# Exploring an antibody interface with a DUF2283 protein

The target is a DUF2283 domain-containing protein from a marine sediment metagenome; the sequence may represent just one domain.

Target sequence: MIKHVEYDRKANAIYIYFSDKAVAHTKKLDDMRYIDYDSEDAIVGVELLRVNDAVITDNLPNRAEIERALANKGIRAYA

Starting antibody Fv: VH: QVQLVQSGAELKKPGSSVKVSCKASGYTFTDYAMNWVKQAPGQGLEWIGRIYPDDGSAHYNQDFKDKATLTVDKSTNTAYMELSSLRSEDTAVYYCARGTVGALADWGQGTLVTVSS VL: DIQMTQSPSTLSASVGDRVTITCKASENIYRRLSWYQQKPGKAPKLLIYGATILQTGVPSRFSGSGSGTDFTLTISSLQPDDFATYYCGQKRPQSITFGQGTKVEVK

Backbone model:
Amino acid sequence: MIKHVEYDRKANAIYIYFSDKAVAHTKKLDDMRYIDYDSEDAIVGVELLRVNDAVITDNLPNRAEIERALANKGIRAYA
Amino acid sequence: QVQLVQSGAELKKPGSSVKVSCKASGYTFTDYAMNWVKQAPGQGLEWIGRIYPDDGSAHYNQDFKDKATLTVDKSTNTAYMELSSLRSEDTAVYYCARGTVGALADWGQGTLVTVSS
Amino acid sequence: DIQMTQSPSTLSASVGDRVTITCKASENIYRRLSWYQQKPGKAPKLLIYGATILQTGVPSRFSGSGSGTDFTLTISSLQPDDFATYYCGQKRPQSITFGQGTKVEVK
Repeated sequence: MIKHVEYDRKANAIYIYFSDKAVAHTKKLDDMRYIDYDSEDAIVGVELLRVNDAVITDNLPNRAEIERALANKGIRAYA
Repeated sequence: QVQLVQSGAELKKPGSSVKVSCKASGYTFTDYAMNWVKQAPGQGLEWIGRIYPDDGSAHYNQDFKDKATLTVDKSTNTAYMELSSLRSEDTAVYYCARGTVGALADWGQGTLVTVSS
Repeated sequence: DIQMTQSPSTLSASVGDRVTITCKASENIYRRLSWYQQKPGKAPKLLIYGATILQTGVPSRFSGSGSGTDFTLTISSLQPDDFATYYCGQKRPQSITFGQGTKVEVK
């Protein structure tokens, strides 16, 4: 469940928080998509960049929830 | 224009507490975390914590979890930091700063807190 | 926590010089690096975020490069207004850490 959404329109970036736990490692899906995990491999958050070009949601954890959050901010998403 | 205006300088005795305010304008207050940063005289920058005004949740640097308490008042777009049990090493300039995804983008002018016996 | 190490601690330079300041993170922070300028008695000012992106209003003589653990701030031709202390910083959900600072002063 999403806890916070930080959308930086000027930097063209969004961070979606799932927990308050410390980040232990980060998975880079590509130059525009990063997933932060805690020490138990649970999701902490997702960082999405260049969101004006739309977001590729393939391989994102909690994809349906993330897609709804993006839609609420007017951000387009592709599978 | 984003502006963060902090309360004025404070002179405090050891053992007392202080509450610093940071009034935000020029952006939607609930869309961004407010961060607090300490700078002791002649020293670098040290992050204290952040608060999310949308639900009032806060995250603290472990070194400050027993020192600082962060709150917000959404009705006045104001963030607060309270420092408890003041000691001489708490003497510093304290900044509020609006957090964006990549950085601390906008900073208050700073509040000097001096703790002396 | 992620340690940020700047070098040099102090740099003496003349107007017109090319100035290079480095910042090293203790672990991979990808491009999650920002640079700040601070003059005495004033708040820090964001110069660069995302390692390479200039903040609005920052002169083009400032540039950032690097990713992963090694980052560089460059001032292509130092101006009188650029004598200041510079900090790198990393920003994560749970923590923000800064380098110790680099003071750029008149030679």

The site spans strands bearing target His4, Glu6, Asp8, Tyr15, Tyr17, Tyr34, Asp36 and Glu47, and loops bearing Lys10, Asp20 and Val23. Numbering is sequential along each chain, and antibody residues are marked heavy or light. All structures and binding outcomes here are computed, not measured. Each mutant is compared with the parent, the best design so far.

## 1. Light Tyr30Asp

Problem: Light Tyr30, in CDR-L1, hydrogen-bonds to the target's Thr26 backbone and rests against Thr26, Lys28 and Tyr34. Would Tyr30Asp be expected to raise or lower binding?

Solution: Lower it sharply, most likely. The mutant cannot be placed reliably on the target. A short, charged aspartate probably cannot replace the ring's broad surface.

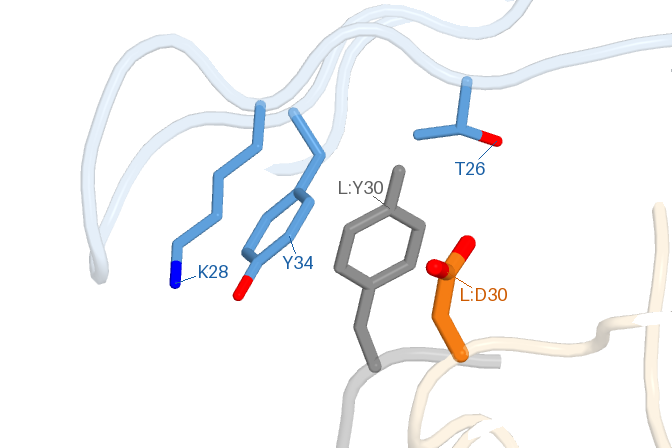
Light Tyr30Asp near target Thr26, Lys28 and Tyr34, with the old side chain gray, the new one orange and target residues blue. These views use one predicted model apiece and draw its polar contacts as dashes; some don't hold up in repeat predictions, and the text doesn't count them.

## 2. Heavy Asp31Pro and Tyr32Arg

Problem: In CDR-H1, heavy Asp31 grazes target Val5 and Glu6, and heavy Tyr32 grazes Tyr7 and Asp8. Determine whether the Asp31Pro/Tyr32Arg mutant retains, exceeds or falls short of the parent's predicted binding.

Solution: It falls far short, and no dependable binding geometry emerges. Proline may distort the loop, but neither mutation can be blamed individually.

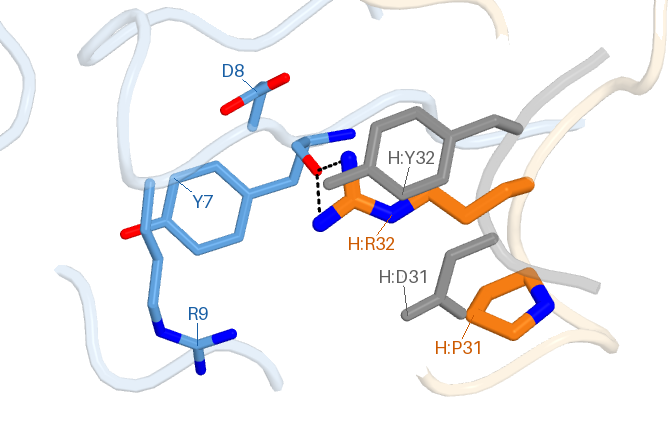
Heavy Asp31Pro and Tyr32Arg near target Tyr7, Asp8 and Arg9.

## 3. Heavy Val101Asn

Problem: Heavy Val101, in CDR-H3, nestles among target Glu6, Asp8, Ala13, Ile14 and Glu47. Could you check whether Val101Asn gives the target a stronger predicted partner?

Solution: No, a much weaker one, with uncertain placement. Burying a polar amide against Ala13 and Ile14 is probably costly.

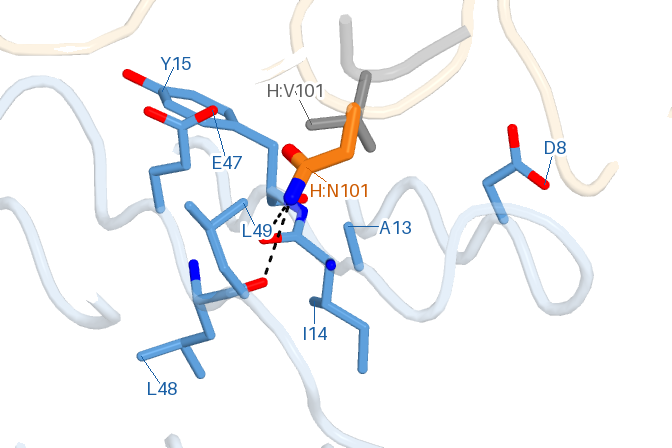
Heavy Val101Asn near target Asp8, Ala13, Ile14, Tyr15 and Glu47.

## 4. Heavy Asp31Leu

Problem: Heavy Asp31 only skims target Val5 and Glu6. Would Asp31Leu alone be expected to raise or lower binding?

Solution: Lower it greatly, most likely. The complex has no well-defined arrangement, which such faint contacts do not explain. Both mutants lacking this aspartate fare badly, so it may support the loop or provide useful charge.

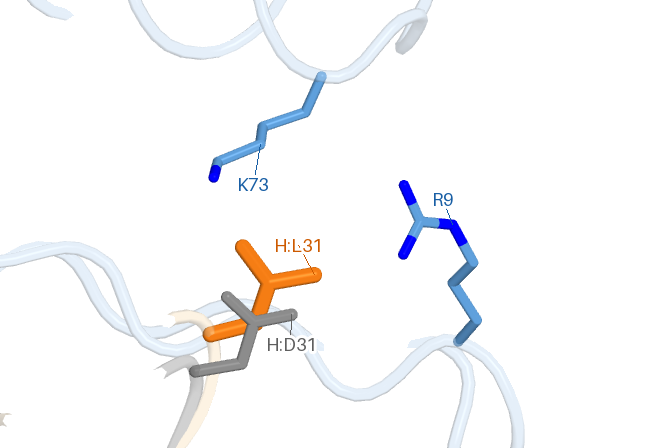
Heavy Asp31Leu with target Arg9 and Lys73.

## 5. Light Tyr30Val

Problem: Light Tyr30 lies against target Thr26, Lys28 and Tyr34. Does Tyr30Val retain, exceed or fall short of the parent's predicted binding?

Solution: It falls short, and its position on the target is unresolved. Valine is hydrophobic but, like aspartate, probably lacks the reach of tyrosine's ring and hydroxyl.

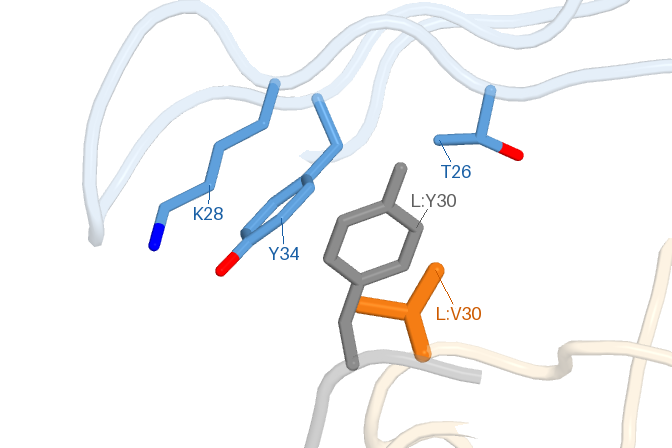
Light Tyr30Val near target Thr26, Lys28 and Tyr34.

## 6. Heavy Arg50Ser

Problem: Heavy Arg50, in CDR-H2, just brushes target Tyr17. Could you check whether Arg50Ser makes a stronger predicted partner?

Solution: Yes, a stronger one, and it becomes the parent. Serine makes no lasting target contact, but heavy Asp54 gains a hydrogen bond to His4, light Arg32 gains one to Thr26, and light Arg92 meets Val23. Heavy Val101 loses Glu6 and Asp8, and light Gln94 loses Ala22. Removing a bulky side chain may let the surrounding loops settle.

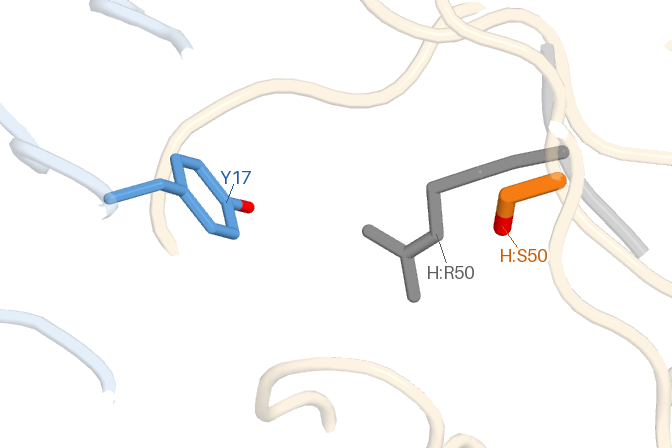
Heavy Arg50Ser near target Tyr17.

## 7. Light Arg92Gly

Problem: Light Arg92, in CDR-L3, touches target Val23 and hydrogen-bonds to its backbone. Would Arg92Gly be expected to raise or lower binding?

Solution: Lower it substantially, most likely. Glycine loses hold of Val23, light Arg32 releases Thr26, and light Pro93 leaves Val44. Light Gln94 switches its backbone hydrogen bond from Asp20 to Ser19. In this parent, arginine may help position the loop.

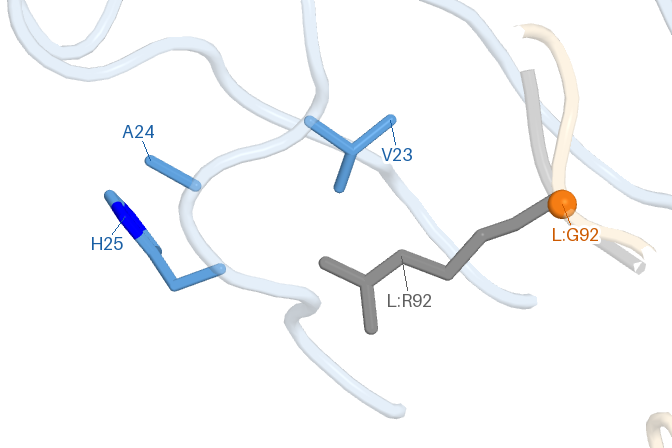
Light Arg92Gly near target Val23, Ala24 and His25.

## 8. Heavy Tyr52Trp

Problem: Heavy Tyr52, in CDR-H2, leans on target His4 and Tyr17 and hydrogen-bonds to the latter. Determine whether Tyr52Trp retains, exceeds or falls short of the parent's predicted binding.

Solution: It exceeds it and is carried forward. Tryptophan covers His4, Tyr17 and now Glu6, which heavy Tyr32 and Val101 also come to rest against. The broader packing apparently outweighs the lost hydrogen bonds to Tyr17 and between the heavy Ala33 backbone and Glu6.

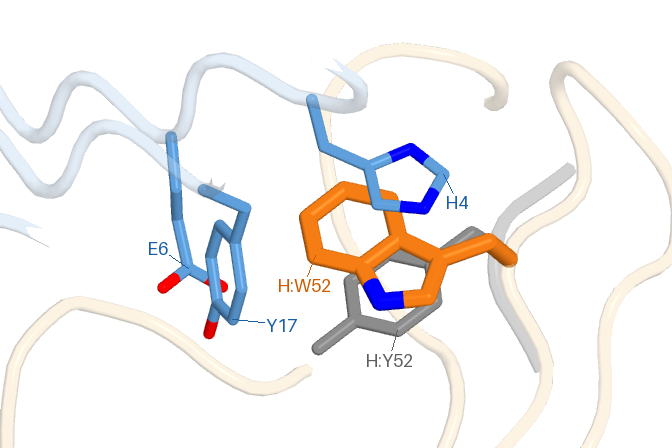
Heavy Tyr52Trp near target His4, Glu6 and Tyr17.

## 9. Light Pro93Met

Problem: Light Pro93, in CDR-L3, sits against target Tyr15, Tyr17, Val23 and Val44. Does Pro93Met give the target a stronger predicted partner?

Solution: No, a far weaker one. Methionine reaches the same residues and light Gln94 gains Tyr17, but heavy Val101 loses Tyr15 and Glu47, and heavy Tyr32 loses Tyr7. Proline's compact, rigid ring may let both chains seat together.

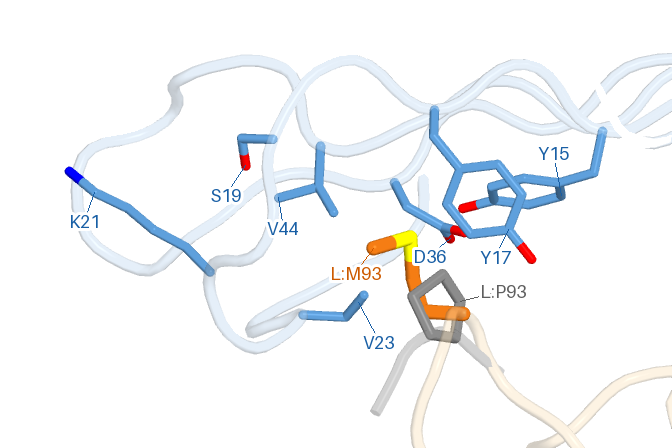
Light Pro93Met near target Tyr15, Tyr17, Val23 and Val44.

## 10. Light Arg32Ser

Problem: Light Arg32, in CDR-L1, forms salt bridges with target Asp36 and Glu47 and hydrogen-bonds to Thr26. Would Arg32Ser be expected to raise or lower binding?

Solution: Lower it, most likely. Serine only grazes Glu47, and light Tyr30 slips off Lys28. The acidic pair probably needs a long, positive partner.

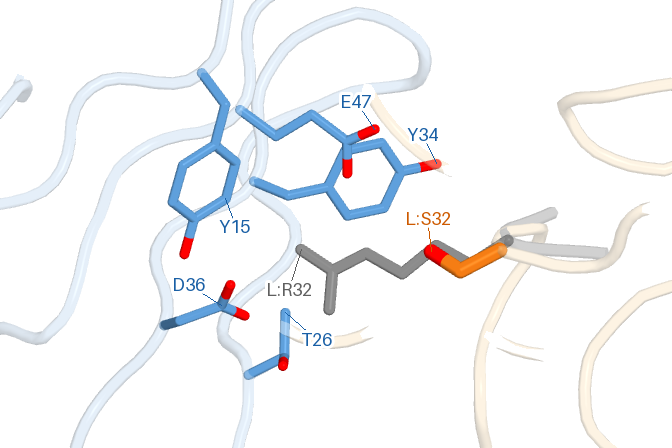
Light Arg32Ser near target Thr26, Asp36 and Glu47.

## 11. Light Gln55Glu and Gln94Asn

Problem: Light Gln55, in CDR-L2, has no persistent target contact, while light Gln94, in CDR-L3, hydrogen-bonds to the target's Asp20 backbone. Does the Gln55Glu/Gln94Asn mutant retain, exceed or fall short of the parent's predicted binding?

Solution: It exceeds it, and both mutations join the parent. Glutamate forms a salt bridge with target Lys10, while the shorter asparagine keeps the backbone bond. The new charge pair is a plausible reason, though neither mutation is tested alone.

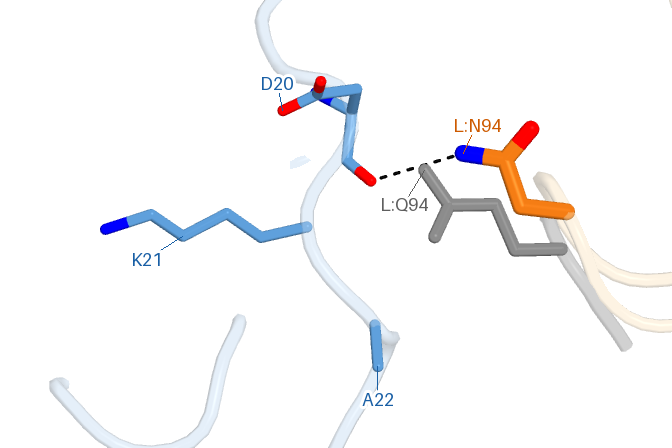
Light Gln94Asn near target Asp20, Lys21 and Ala22.

## 12. Heavy Asp55Pro and light Arg32Lys

Problem: Heavy Asp55, in CDR-H2, skims target His4, and light Arg32 engages Thr26, Asp36 and Glu47. Could you check whether Asp55Pro with Arg32Lys makes a stronger predicted partner?

Solution: No, a weaker one. Lysine keeps the salt bridges and lies against Tyr34 and Glu47, but drops the Thr26 hydrogen bond. Proline still skims His4, while heavy Asp54 loses its bond to that histidine. Either mutation could be responsible.

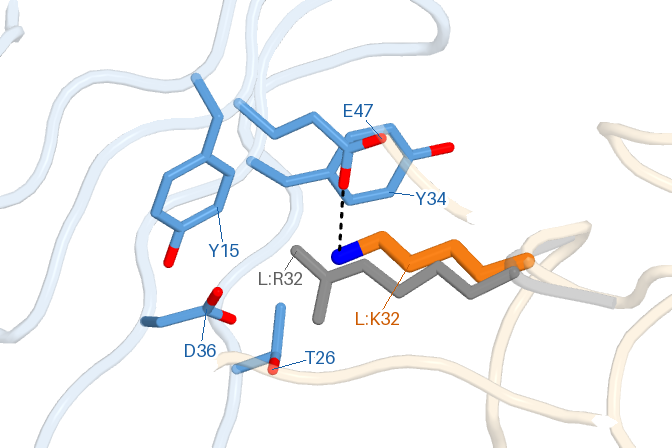
Light Arg32Lys near target Thr26, Tyr34, Asp36 and Glu47.

## 13. Heavy Gly99Phe

Problem: Heavy Gly99, in CDR-H3, makes glancing contact with target Glu6. Would Gly99Phe be expected to raise or lower binding?

Solution: Lower it considerably, most likely. Phenylalanine gets no better purchase on Glu6, and heavy Tyr32 loses that residue, although light Arg92 gains a bond to the Val23 backbone. The ring may crowd a loop that needs glycine's small size or flexibility.

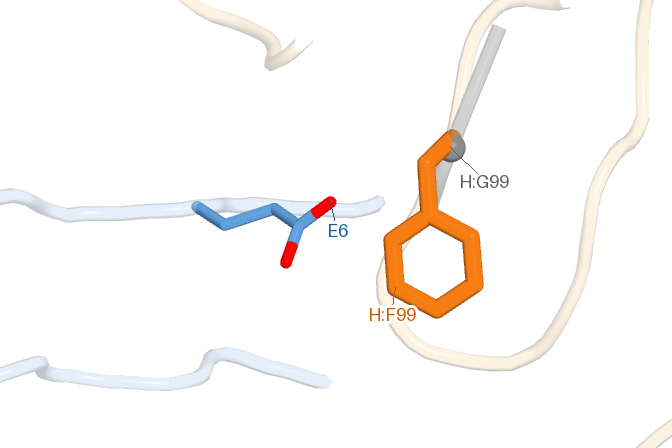
Heavy Gly99Phe near target Glu6.

## 14. Heavy Asp54Glu and light Arg92Gly

Problem: Heavy Asp54, in CDR-H2, hydrogen-bonds to target His4, and light Arg92 touches Val23. Determine whether Asp54Glu with Arg92Gly retains, exceeds or falls short of the parent's predicted binding.

Solution: It roughly retains it, and the parent stays. Both original contacts fade, as does light Arg32's bond to Thr26. However, heavy Ser57 now bonds to His4, and light Asn94 bonds to the Ser19 backbone and rests against Asp20. These may compensate; the cost of Arg92Gly seems to depend on the surrounding sequence.

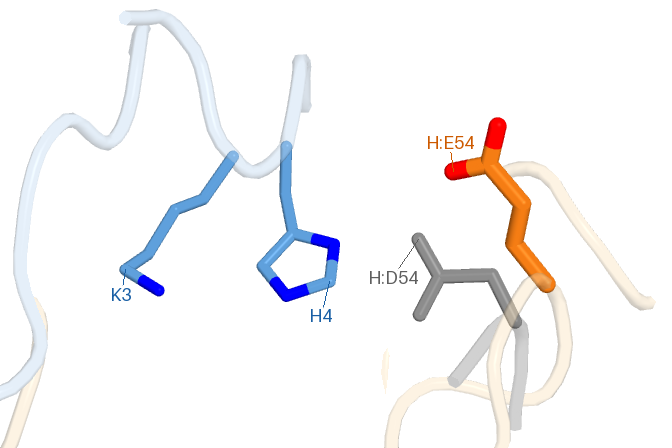
Heavy Asp54Glu near target Lys3 and His4.

## 15. Heavy Val101Leu

Problem: Heavy Val101 now fits among target Glu6, Asp8, Ala13, Ile14, Tyr15 and Glu47. Does Val101Leu give the target a stronger predicted partner?

Solution: No, a weaker one. Leucine keeps Ala13, Ile14 and Tyr15 but loses the acidic residues. Taken with the asparagine mutant, this suggests that both hydrophobicity and valine's compact shape matter.

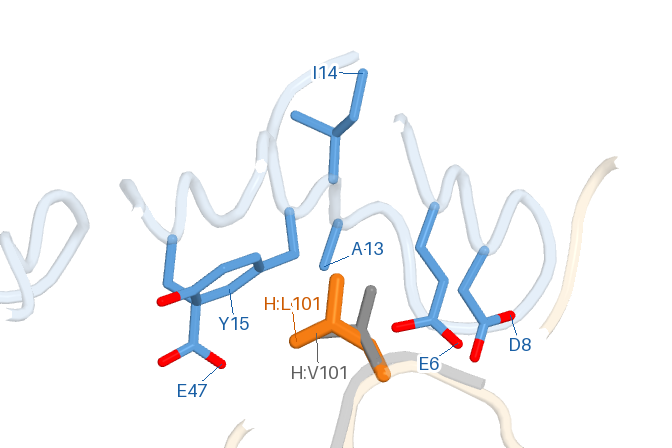
Heavy Val101Leu near target Glu6, Asp8, Ala13, Ile14, Tyr15 and Glu47.

## 16. Heavy Tyr32Lys

Problem: Heavy Tyr32 rests on target Glu6 and hydrogen-bonds to the Tyr7 backbone. Would Tyr32Lys be expected to raise or lower binding?

Solution: Neither; binding is likely about unchanged, and tyrosine stays. Lysine preserves the backbone bond without the Glu6 packing. Heavy Val101 loses Tyr15, while heavy Ser57 bonds to His4 and light Arg92 to the Val23 backbone. The ring appears dispensable in this parent.

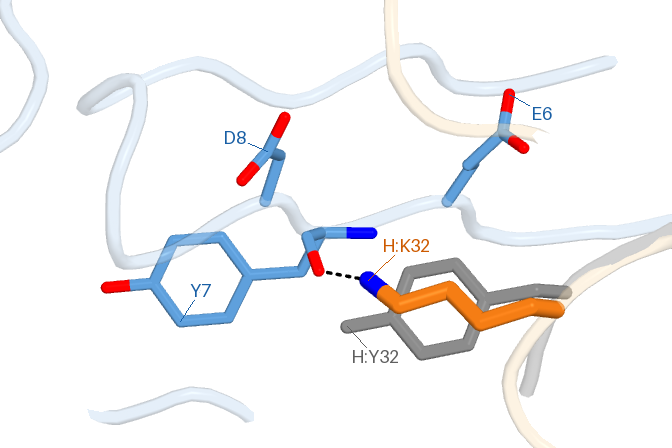
Heavy Tyr32Lys near target Glu6, Tyr7 and Asp8.

## 17. Light Ile96Val

Problem: Light Ile96, in CDR-L3, makes no consistent target contact. Does Ile96Val retain, exceed or fall short of the parent's predicted binding?

Solution: It roughly retains it and is not adopted. Valine also stays clear of the target, though light Arg92 gains a bond to the Val23 backbone. So conservative a trim probably disturbs little.

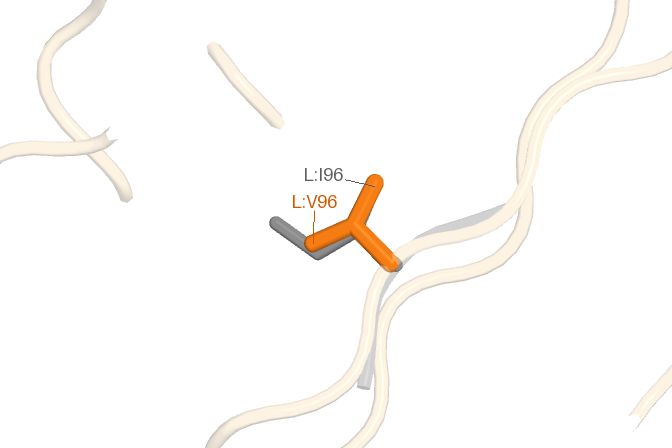
Light Ile96Val, with no target residue close enough to be drawn.

## 18. Heavy Trp52Tyr

Problem: Heavy Trp52 covers target His4, Glu6 and Tyr17. Could you check whether the reversion Trp52Tyr makes a stronger predicted partner?

Solution: No, a weaker one. Tyrosine's hydrogen bond to Tyr17 returns, as do those from the heavy Ala33 backbone to Glu6 and light Arg92 to the Val23 backbone. Yet heavy positions 32, 52 and 101 stop pressing against Glu6, and light Lys91 loses its salt bridge there. The larger ring again seems to favor a close fit around Glu6.

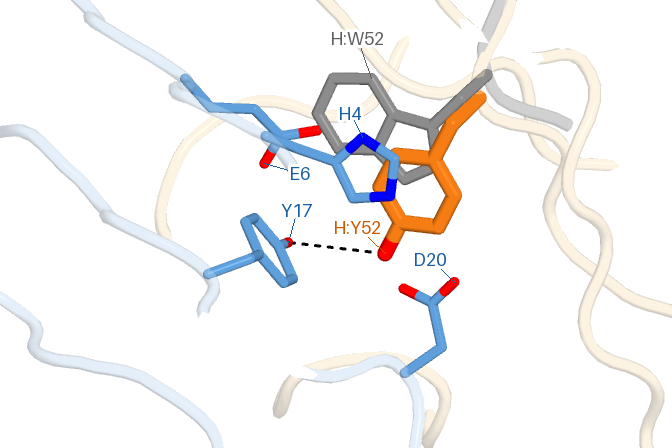
Heavy Trp52Tyr near target His4, Glu6, Tyr17 and Asp20.

## What the target wants from a binder

The best design is mutant 11, carrying heavy Arg50Ser and Tyr52Trp and light Gln55Glu and Gln94Asn. It is predicted to bind far better than the starting antibody, with a confidently modelled interface.

Final sequence: VH: QVQLVQSGAELKKPGSSVKVSCKASGYTFTDYAMNWVKQAPGQGLEWIGSIWPDDGSAHYNQDFKDKATLTVDKSTNTAYMELSSLRSEDTAVYYCARGTVGALADWGQGTLVTVSS VL: DIQMTQSPSTLSASVGDRVTITCKASENIYRRLSWYQQKPGKAPKLLIYGATILETGVPSRFSGSGSGTDFTLTISSLQPDDFATYYCGQKRPNSITFGQGTKVEVK

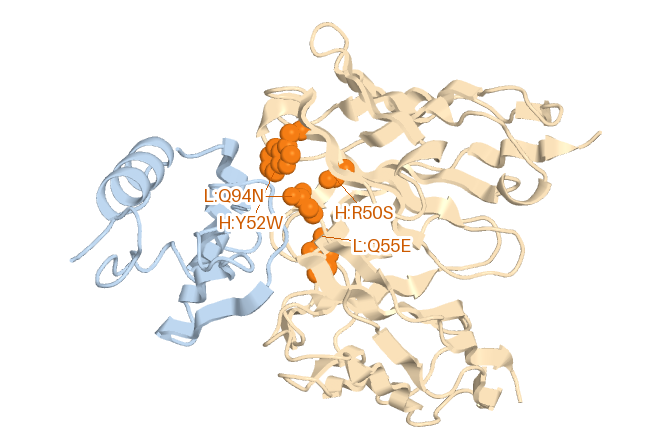
The final complex, with the target pale blue, the antibody pale orange and side chains that differ from the start as orange spheres.

On the heavy chain, the predictions favor a broad tryptophan at 52 over target His4, Glu6 and Tyr17, a compact valine at 101 against Ala13, Ile14 and Tyr15, and a small serine at 50. On the light chain, they favor tyrosine at 30 against Thr26, Lys28 and Tyr34, arginine at 32 for Asp36 and Glu47, and rigid proline at 93 against Tyr15, Tyr17, Val23 and Val44. Light Glu55, facing Lys10, and Asn94, bonding to the Asp20 backbone, are supported as a pair.

The predictions argue against shrinking light Tyr30 or Arg32, putting methionine at light 93, making heavy Val101 polar or larger, or adding bulk at heavy Gly99. They also favor keeping heavy Asp31 despite its faint contacts, and treating light Arg92 cautiously. Heavy 32 and light 96 show some room for variation.